# Changing a nanobody against Hfq

The target is the RNA chaperone Hfq from Alphaproteobacteria: MSKQDKLLPIQNTFLENIKESKKVVEIHLINGILLKCKILNMDNFSLLVDLNNKKSLIYKHSIAYIK

The starting nanobody, numbered sequentially rather than by an antibody scheme: QVQLVESGGGLVQAGGSLRLSCAASGRTFSDYSMGWFRQAPGKEREIVGAIFRNNPIEYYADSVRGRVTISRDYAQNTVYLQMNSLKPEDTAVYYCAASRSEDFFAMHRIEEYDYWGQGTQVTVSS

Computed backbone of the complex, before any changes:
């Protein structure tokens, strides 16, 4: 069993920490739109976010970066 | 119907900062997306940035990203554009605009904006 079989994906670790922190983060979309929201849940392809007390589903392929 | 009045323009040296204000009157301010646009001589009017209705959703054009910030004061029905690290190419008439669109993916499109202010001149000297 290689050491890489035990490594956690950077994306999953980063996003899980953000979700558990319940902090408002900046999600920057590839088209220039900026969302200030909390990450509520996620799956392999999407983030469920709280955007001004409304839930929205954001597909990961539209995201440029999160900070 | 909303009426928009820009202020805060002027002459500033390159590298400086300036804050523009847009006072809105008439209807409920929170029902509108607010955009800042600019038009340099001989060029088409272009978006600088926008803020979507009463939601934490913003847009910034690539040419100004990291140098400008849009904010709202709901008590005074005013939108601000804070501009930092100004360059001579930022010289333009700056316009405040308002949109009733409910599609935040379209908030950057000039054709979505129906109400416009008179403009305020910003001149950045080298």

Every structure and outcome here comes from computer prediction, not from laboratory measurement.

## N54Q+Y59L

How should the N54Q+Y59L mutant rank in predicted binding against the template, the best design so far?

Below it, so both changes are dropped. In the binder's CDR2, N54 only grazes Hfq's N52, while Y59 rests against Hfq's G32 and I33. The mutant cannot be placed reliably on the target. Leucine may be a poor substitute for a flat ring here, though the longer Q54 could also contribute.

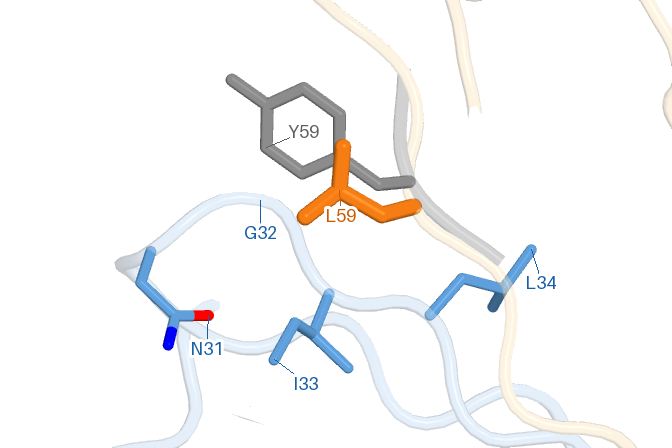
Y59L beside Hfq's G32 and I33, with the old side chain gray, the new one orange and target residues blue. Throughout, dashed lines are the polar contacts of just the one model drawn; the text counts only contacts that most of the models share.

## P56Y+E58R

Is Hfq predicted to be bound less tightly after P56Y+E58R?

Yes, less tightly. In the template's CDR2, P56 and E58 form backbone hydrogen bonds with Hfq's K36 and L34, respectively. P56 also leans on the target's L51 and N52, and E58 forms a salt bridge with K36. The mutant's position is uncertain. Arginine would face a like charge, and tyrosine adds bulk, so either could be responsible.

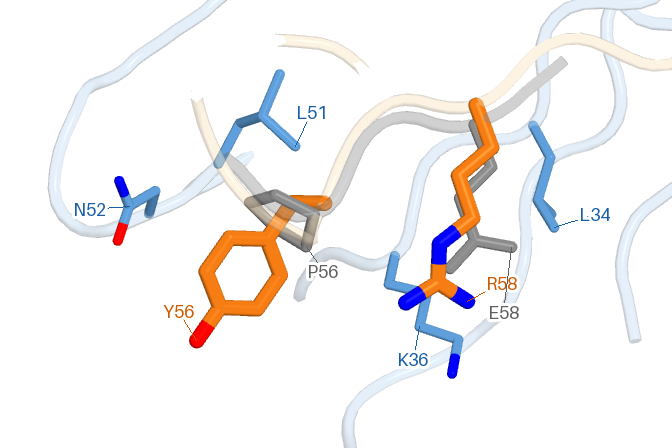
P56Y+E58R near Hfq's L34, K36, L51 and N52.

## P56S+F104W

Is P56S+F104W favorable for predicted binding?

Yes, and this mutant becomes the template. S56 keeps the backbone bond to Hfq's K36 and trades proline's packing for a hydrogen bond to N52. In CDR3, F104 touches only the target's I33, whereas W104 also reaches L35 and L51. The binder's N54 settles against N52, while N55 loses its bond there and F105 eases away from I33. Wider coverage of nonpolar surface plausibly helps, but neither change is tested alone.

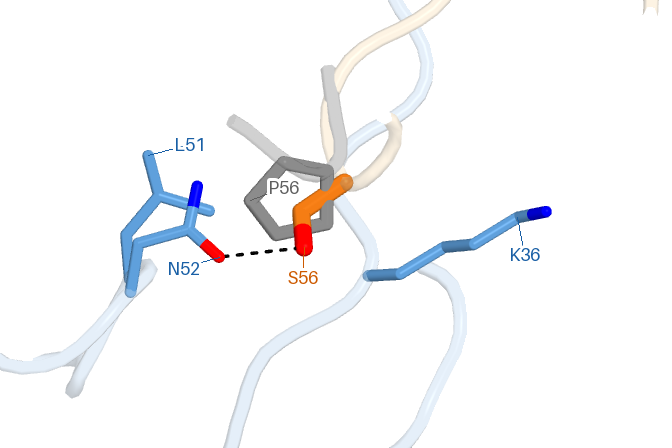
P56S beside Hfq's K36, L51 and N52.

## S56L+I57W

Would S56L+I57W make the modelled binding worse or better?

Much worse. The template's I57, in CDR2, nestles against Hfq's L35 and L51, which W104 also touches. The mutant has no dependable placement. A second tryptophan may crowd that patch, and leucine lacks the hydroxyl with which S56 can bond to the target's N52.

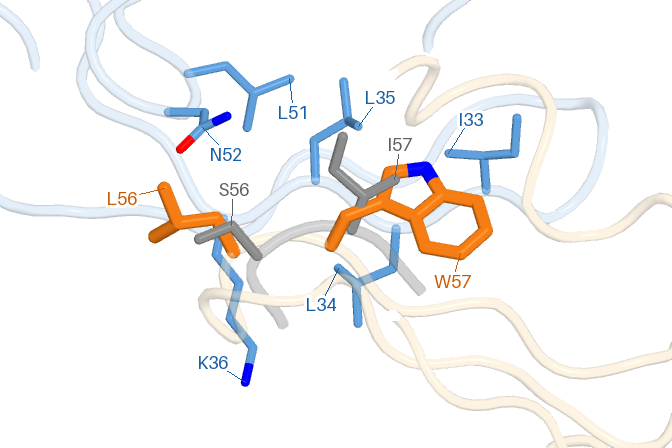
S56L+I57W near Hfq's L35, K36, L51 and N52.

## E58V+Y59T

Where does E58V+Y59T rank against the template in predicted binding?

Far below it. Valine cannot reproduce E58's salt bridge with Hfq's K36, and threonine offers much less surface than Y59 does to G32 and I33. These losses are inferred from chemistry, since no trustworthy complex emerges.

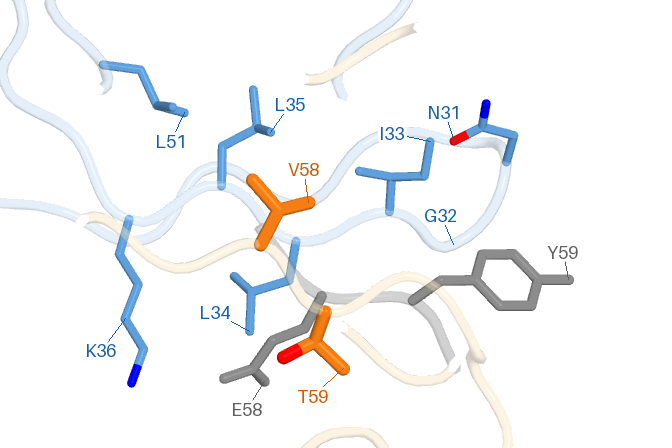
E58V+Y59T beside Hfq's G32, I33, L34 and K36.

## N54Y+I57W

Should we expect looser binding after N54Y+I57W?

Yes, much looser, with no clear binding position. The template's N54 touches and hydrogen-bonds to Hfq's N52, and I57 fits against L35 and L51. Large rings may suit neither place. I57W has now appeared with different partners in poorly ranked mutants, which casts suspicion on it.

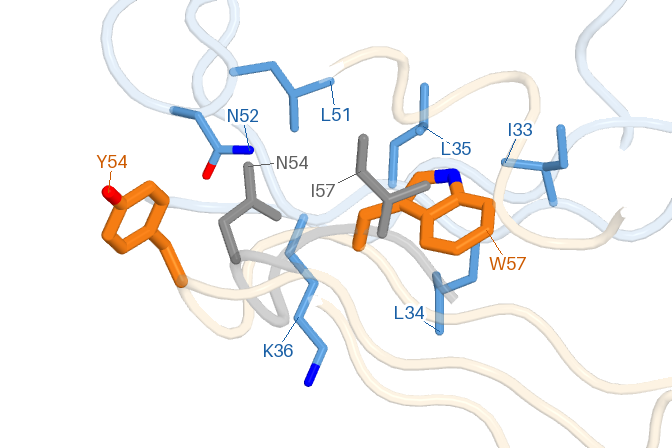
N54Y+I57W near Hfq's L35, L51 and N52.

## N54W+Y59I

Do the predictions favor N54W+Y59I?

No, it is strongly unfavorable. Tryptophan replaces the small amide that bonds to Hfq's N52, and branched isoleucine replaces the ring lying on G32 and I33. The mutant's placement is unreliable, but the result echoes Y59L and suggests that hydrophobicity alone is not enough at binder position 59.

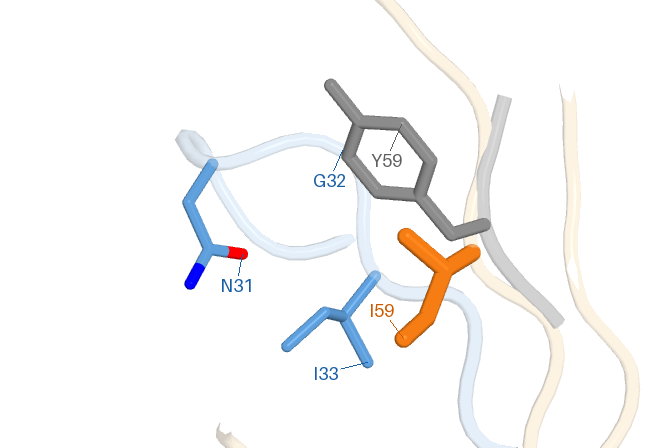
Y59I beside Hfq's N31, G32 and I33.

## N55Q+I57W

Would N55Q+I57W weaken or strengthen predicted binding?

It weakens it greatly, again leaving the complex unresolved. The template's N55, in CDR2, only brushes Hfq's K36, so it has little contact to lose. The likelier cause is tryptophan crowding the space that I57 occupies against the target's L35 and L51.

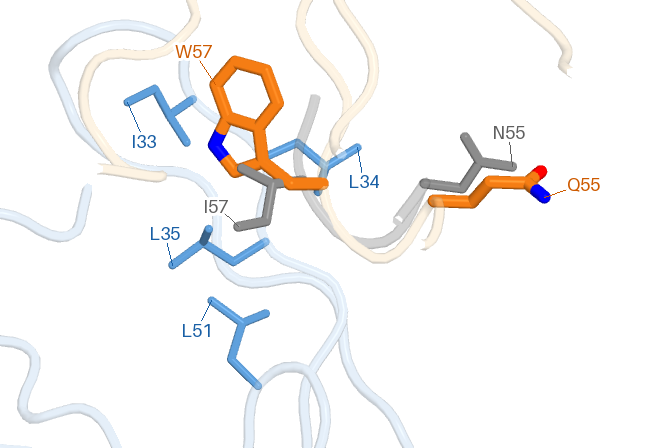
N55Q+I57W near Hfq's I33, L34, L35 and L51.

## N54D+I57V

How does N54D+I57V compare with the template in predicted binding?

It ranks higher, and both changes carry forward. D54 keeps asparagine's hydrogen bond and packing with Hfq's N52, while V57 still touches L35 and L51. The unchanged contacts do not explain the gain. Aspartate may be a better hydrogen-bond acceptor, or the smaller valine may fit more comfortably.

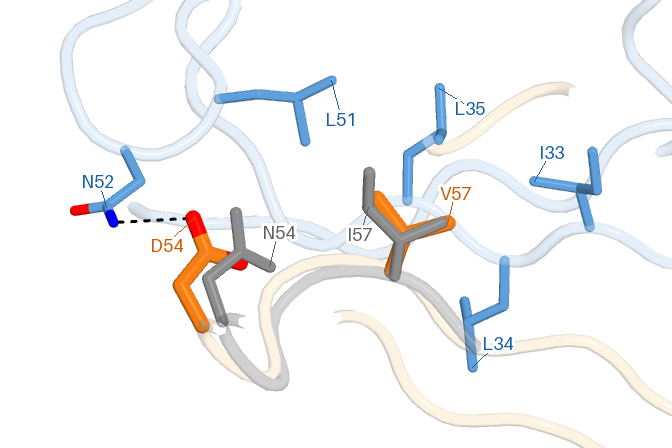
N54D+I57V beside Hfq's L35, L51 and N52.

## S56P+F105D

Does the modelled grip on Hfq loosen after S56P+F105D?

Yes, greatly. Like serine, the restored proline makes the backbone bond to Hfq's K36, and it regains contact with L51 and N52, but the binder's D54 no longer nestles against N52. In CDR3, D105 skims the target's I33, as F105 does. These small shifts hardly account for so large a drop; proline's rigidity or the added negative charge may matter.

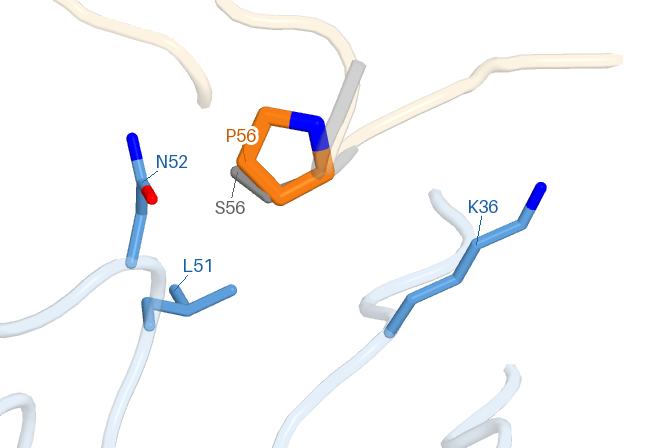
S56P beside Hfq's K36, L51 and N52.

## E58D+Y59K

Is E58D+Y59K a helpful pair of changes for predicted binding?

No, it is very harmful, and the mutant finds no convincing position. Aspartate keeps E58's charge but may be too short to lie along Hfq's L34 and reach K36. Lysine replaces the ring over the uncharged G32 and I33 with a flexible, charged chain.

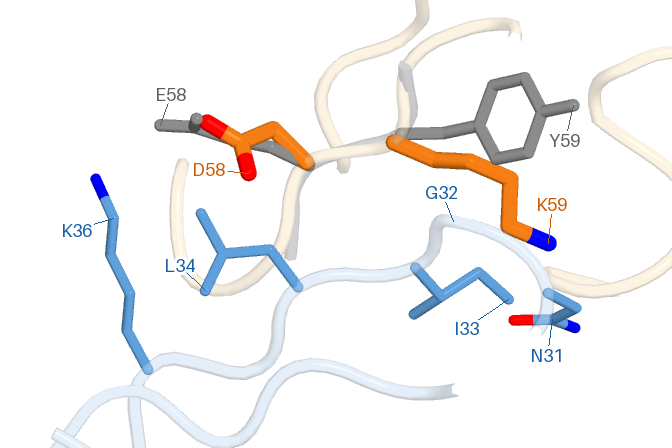
E58D+Y59K laid onto the template's pose, near Hfq's G32, I33, L34 and K36.

## F105R+A106G

Would F105R+A106G leave the binder worse or better at its predicted binding?

Better, making this the new template. R105 only brushes Hfq's I33, just like F105, and neither alanine nor glycine at 106 makes lasting contact with the target. Direct contacts offer no explanation. An effect on CDR3's shape or charge is possible.

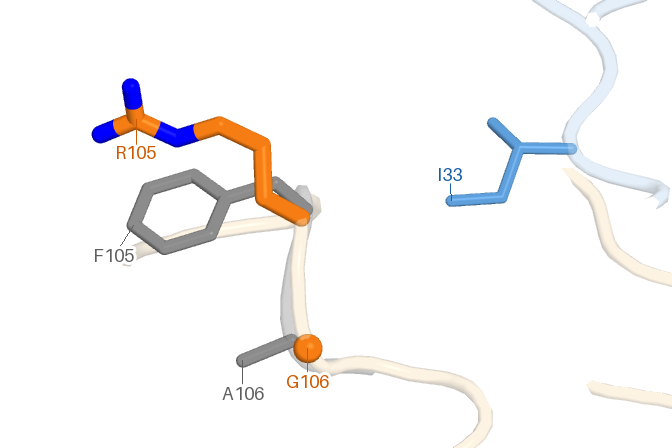
F105R+A106G near Hfq's I33.

## S56G+V57I

Where should S56G+V57I fall relative to the template in predicted binding?

Below it. G56 preserves the backbone bond to Hfq's K36, and I57 touches L35 and L51 as valine does. However, the binder's D54 loses its hydrogen bond to N52, and E58 its packing against K36. New contacts from the binder's N55, W104 and M107, to the target's N52, L29 and I33 respectively, apparently do not compensate. A more flexible backbone or the extra bulk may shift CDR2.

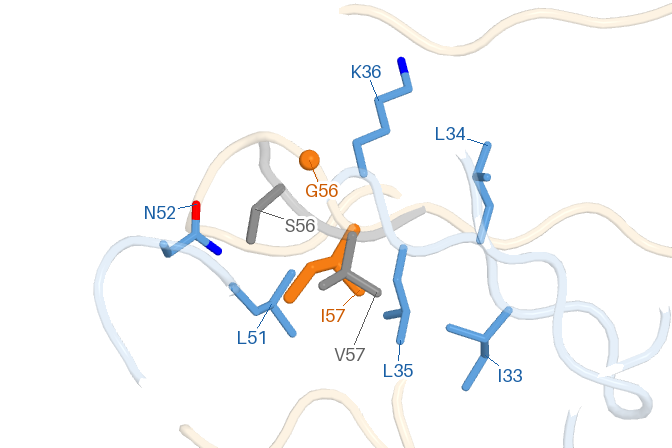
S56G+V57I near Hfq's L35, K36, L51 and N52.

## S56L+Y59F

Is binding expected to be less tight after S56L+Y59F?

No, about equally tight, and the template stays. F59 covers Hfq's G32 and I33 as tyrosine does, suggesting that the ring matters more than the hydroxyl. L56 retains the backbone bond and adds packing against the target's K36 and N52, perhaps offsetting D54's lost hold on N52 and E58's lost packing on K36. Leucine's acceptance here further implicates I57W in the earlier S56L+I57W result.

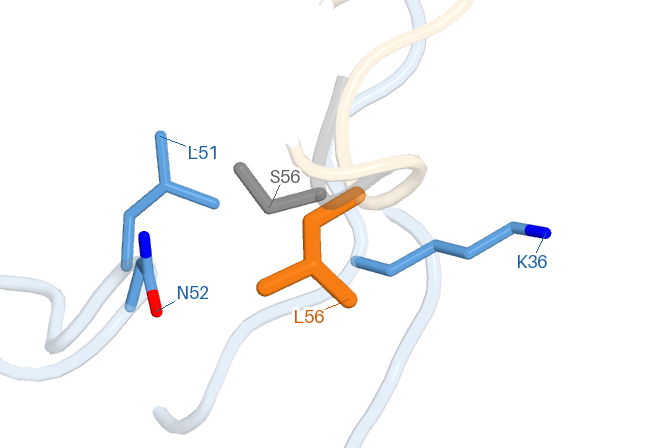
S56L beside Hfq's K36, L51 and N52.

## S56D+Y59S

Does S56D+Y59S count as favorable for modelled binding?

No, it is markedly unfavorable. D56 keeps the backbone bond to Hfq's K36, touches N52 and bonds to its backbone, and the binder's H108 reaches I33. But S59 touches I33 without covering G32, and E58 stops packing against K36. Losing the ring is the likelier problem, though the extra acid near D54 could also hurt.

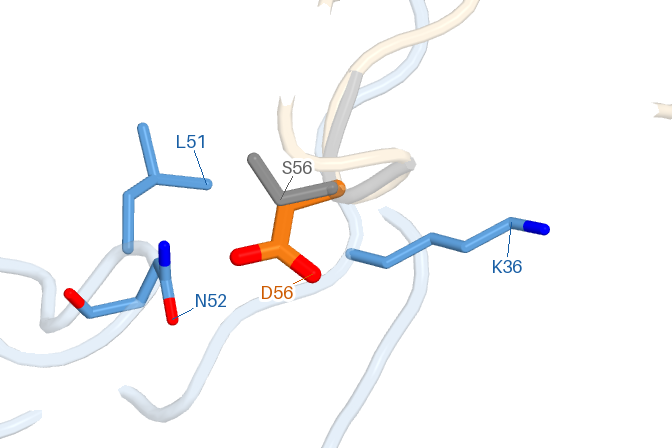
S56D beside Hfq's K36, L51 and N52.

## V57P+Y59F

Would V57P+Y59F worsen or improve predicted binding?

It worsens it. F59 keeps tyrosine's contacts, P57 adds Hfq's I33 to valine's L35 and L51, and W104 reaches L29. Yet the binder's S56 loses its backbone-to-backbone bond with K36, forming other bonds to K36 and N52 instead. D54's bond to N52 and E58's packing on K36 also disappear. Since Y59F is tolerated alongside S56L, proline probably disturbs the backbone pairing.

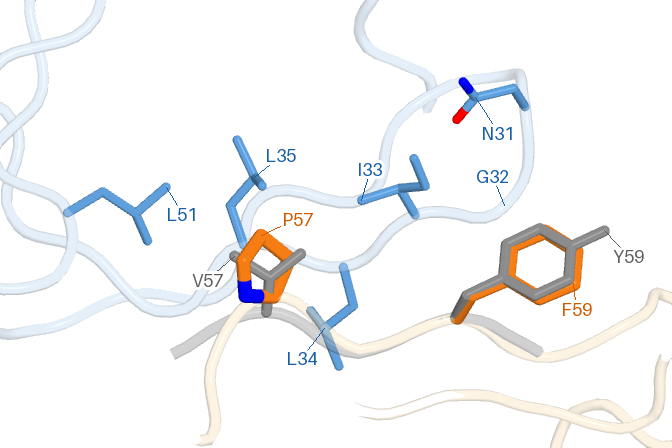
V57P+Y59F near Hfq's G32, I33, L35 and L51.

## E58Y+R105Y

How does E58Y+R105Y rank against the template in predicted binding?

Lower. Y58 keeps the backbone bond to Hfq's L34 and lies against L34 and K36, but cannot form glutamate's salt bridge. Y105, like arginine, only skims the target's I33. The missing charge pair is the visible loss, although the change at 105 may contribute.

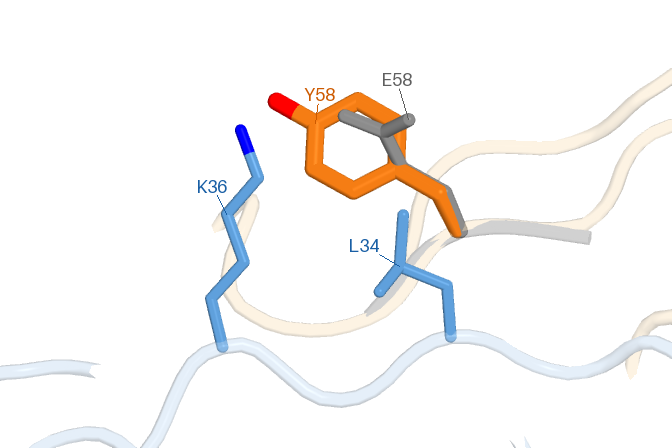
E58Y beside Hfq's L34 and K36.

## What Hfq wants from a binder

The best design carries N54D+P56S+I57V+F104W+F105R+A106G: QVQLVESGGGLVQAGGSLRLSCAASGRTFSDYSMGWFRQAPGKEREIVGAIFRDNSVEYYADSVRGRVTISRDYAQNTVYLQMNSLKPEDTAVYYCAASRSEDWRGMHRIEEYDYWGQGTQVTVSS

Its predicted binding is far better than the starting nanobody's, with moderate confidence in the modelled interface.

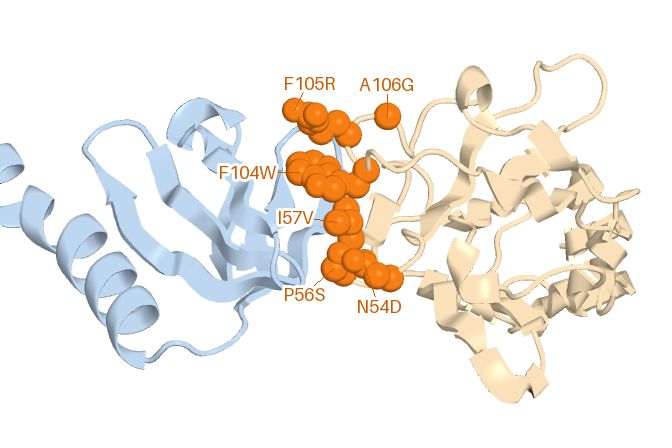
The final complex, with Hfq pale blue, the binder pale orange and side chains that differ from the start as orange spheres.

The predictions favor a CDR2 that pairs with Hfq's strand through backbone bonds from binder positions 56 and 58 to the target's K36 and L34. Around this pairing, they favor a small hydrogen-bonding residue such as aspartate at 54 for Hfq's N52, compact valine at 57 for L35 and L51, glutamate at 58 for K36, and an aromatic ring at 59 over G32 and I33. Serine suits 56, and leucine appears tolerated there.

In CDR3, the favored design spreads W104 across Hfq's I33, L35, L51 and I58, followed by R105 and G106, whose benefit is unexplained.

Because the changes come in pairs, each preference is an inference. The predictions argue against large rings at binder position 54, tryptophan or proline at 57, replacing glutamate at 58, and giving up the ring at 59.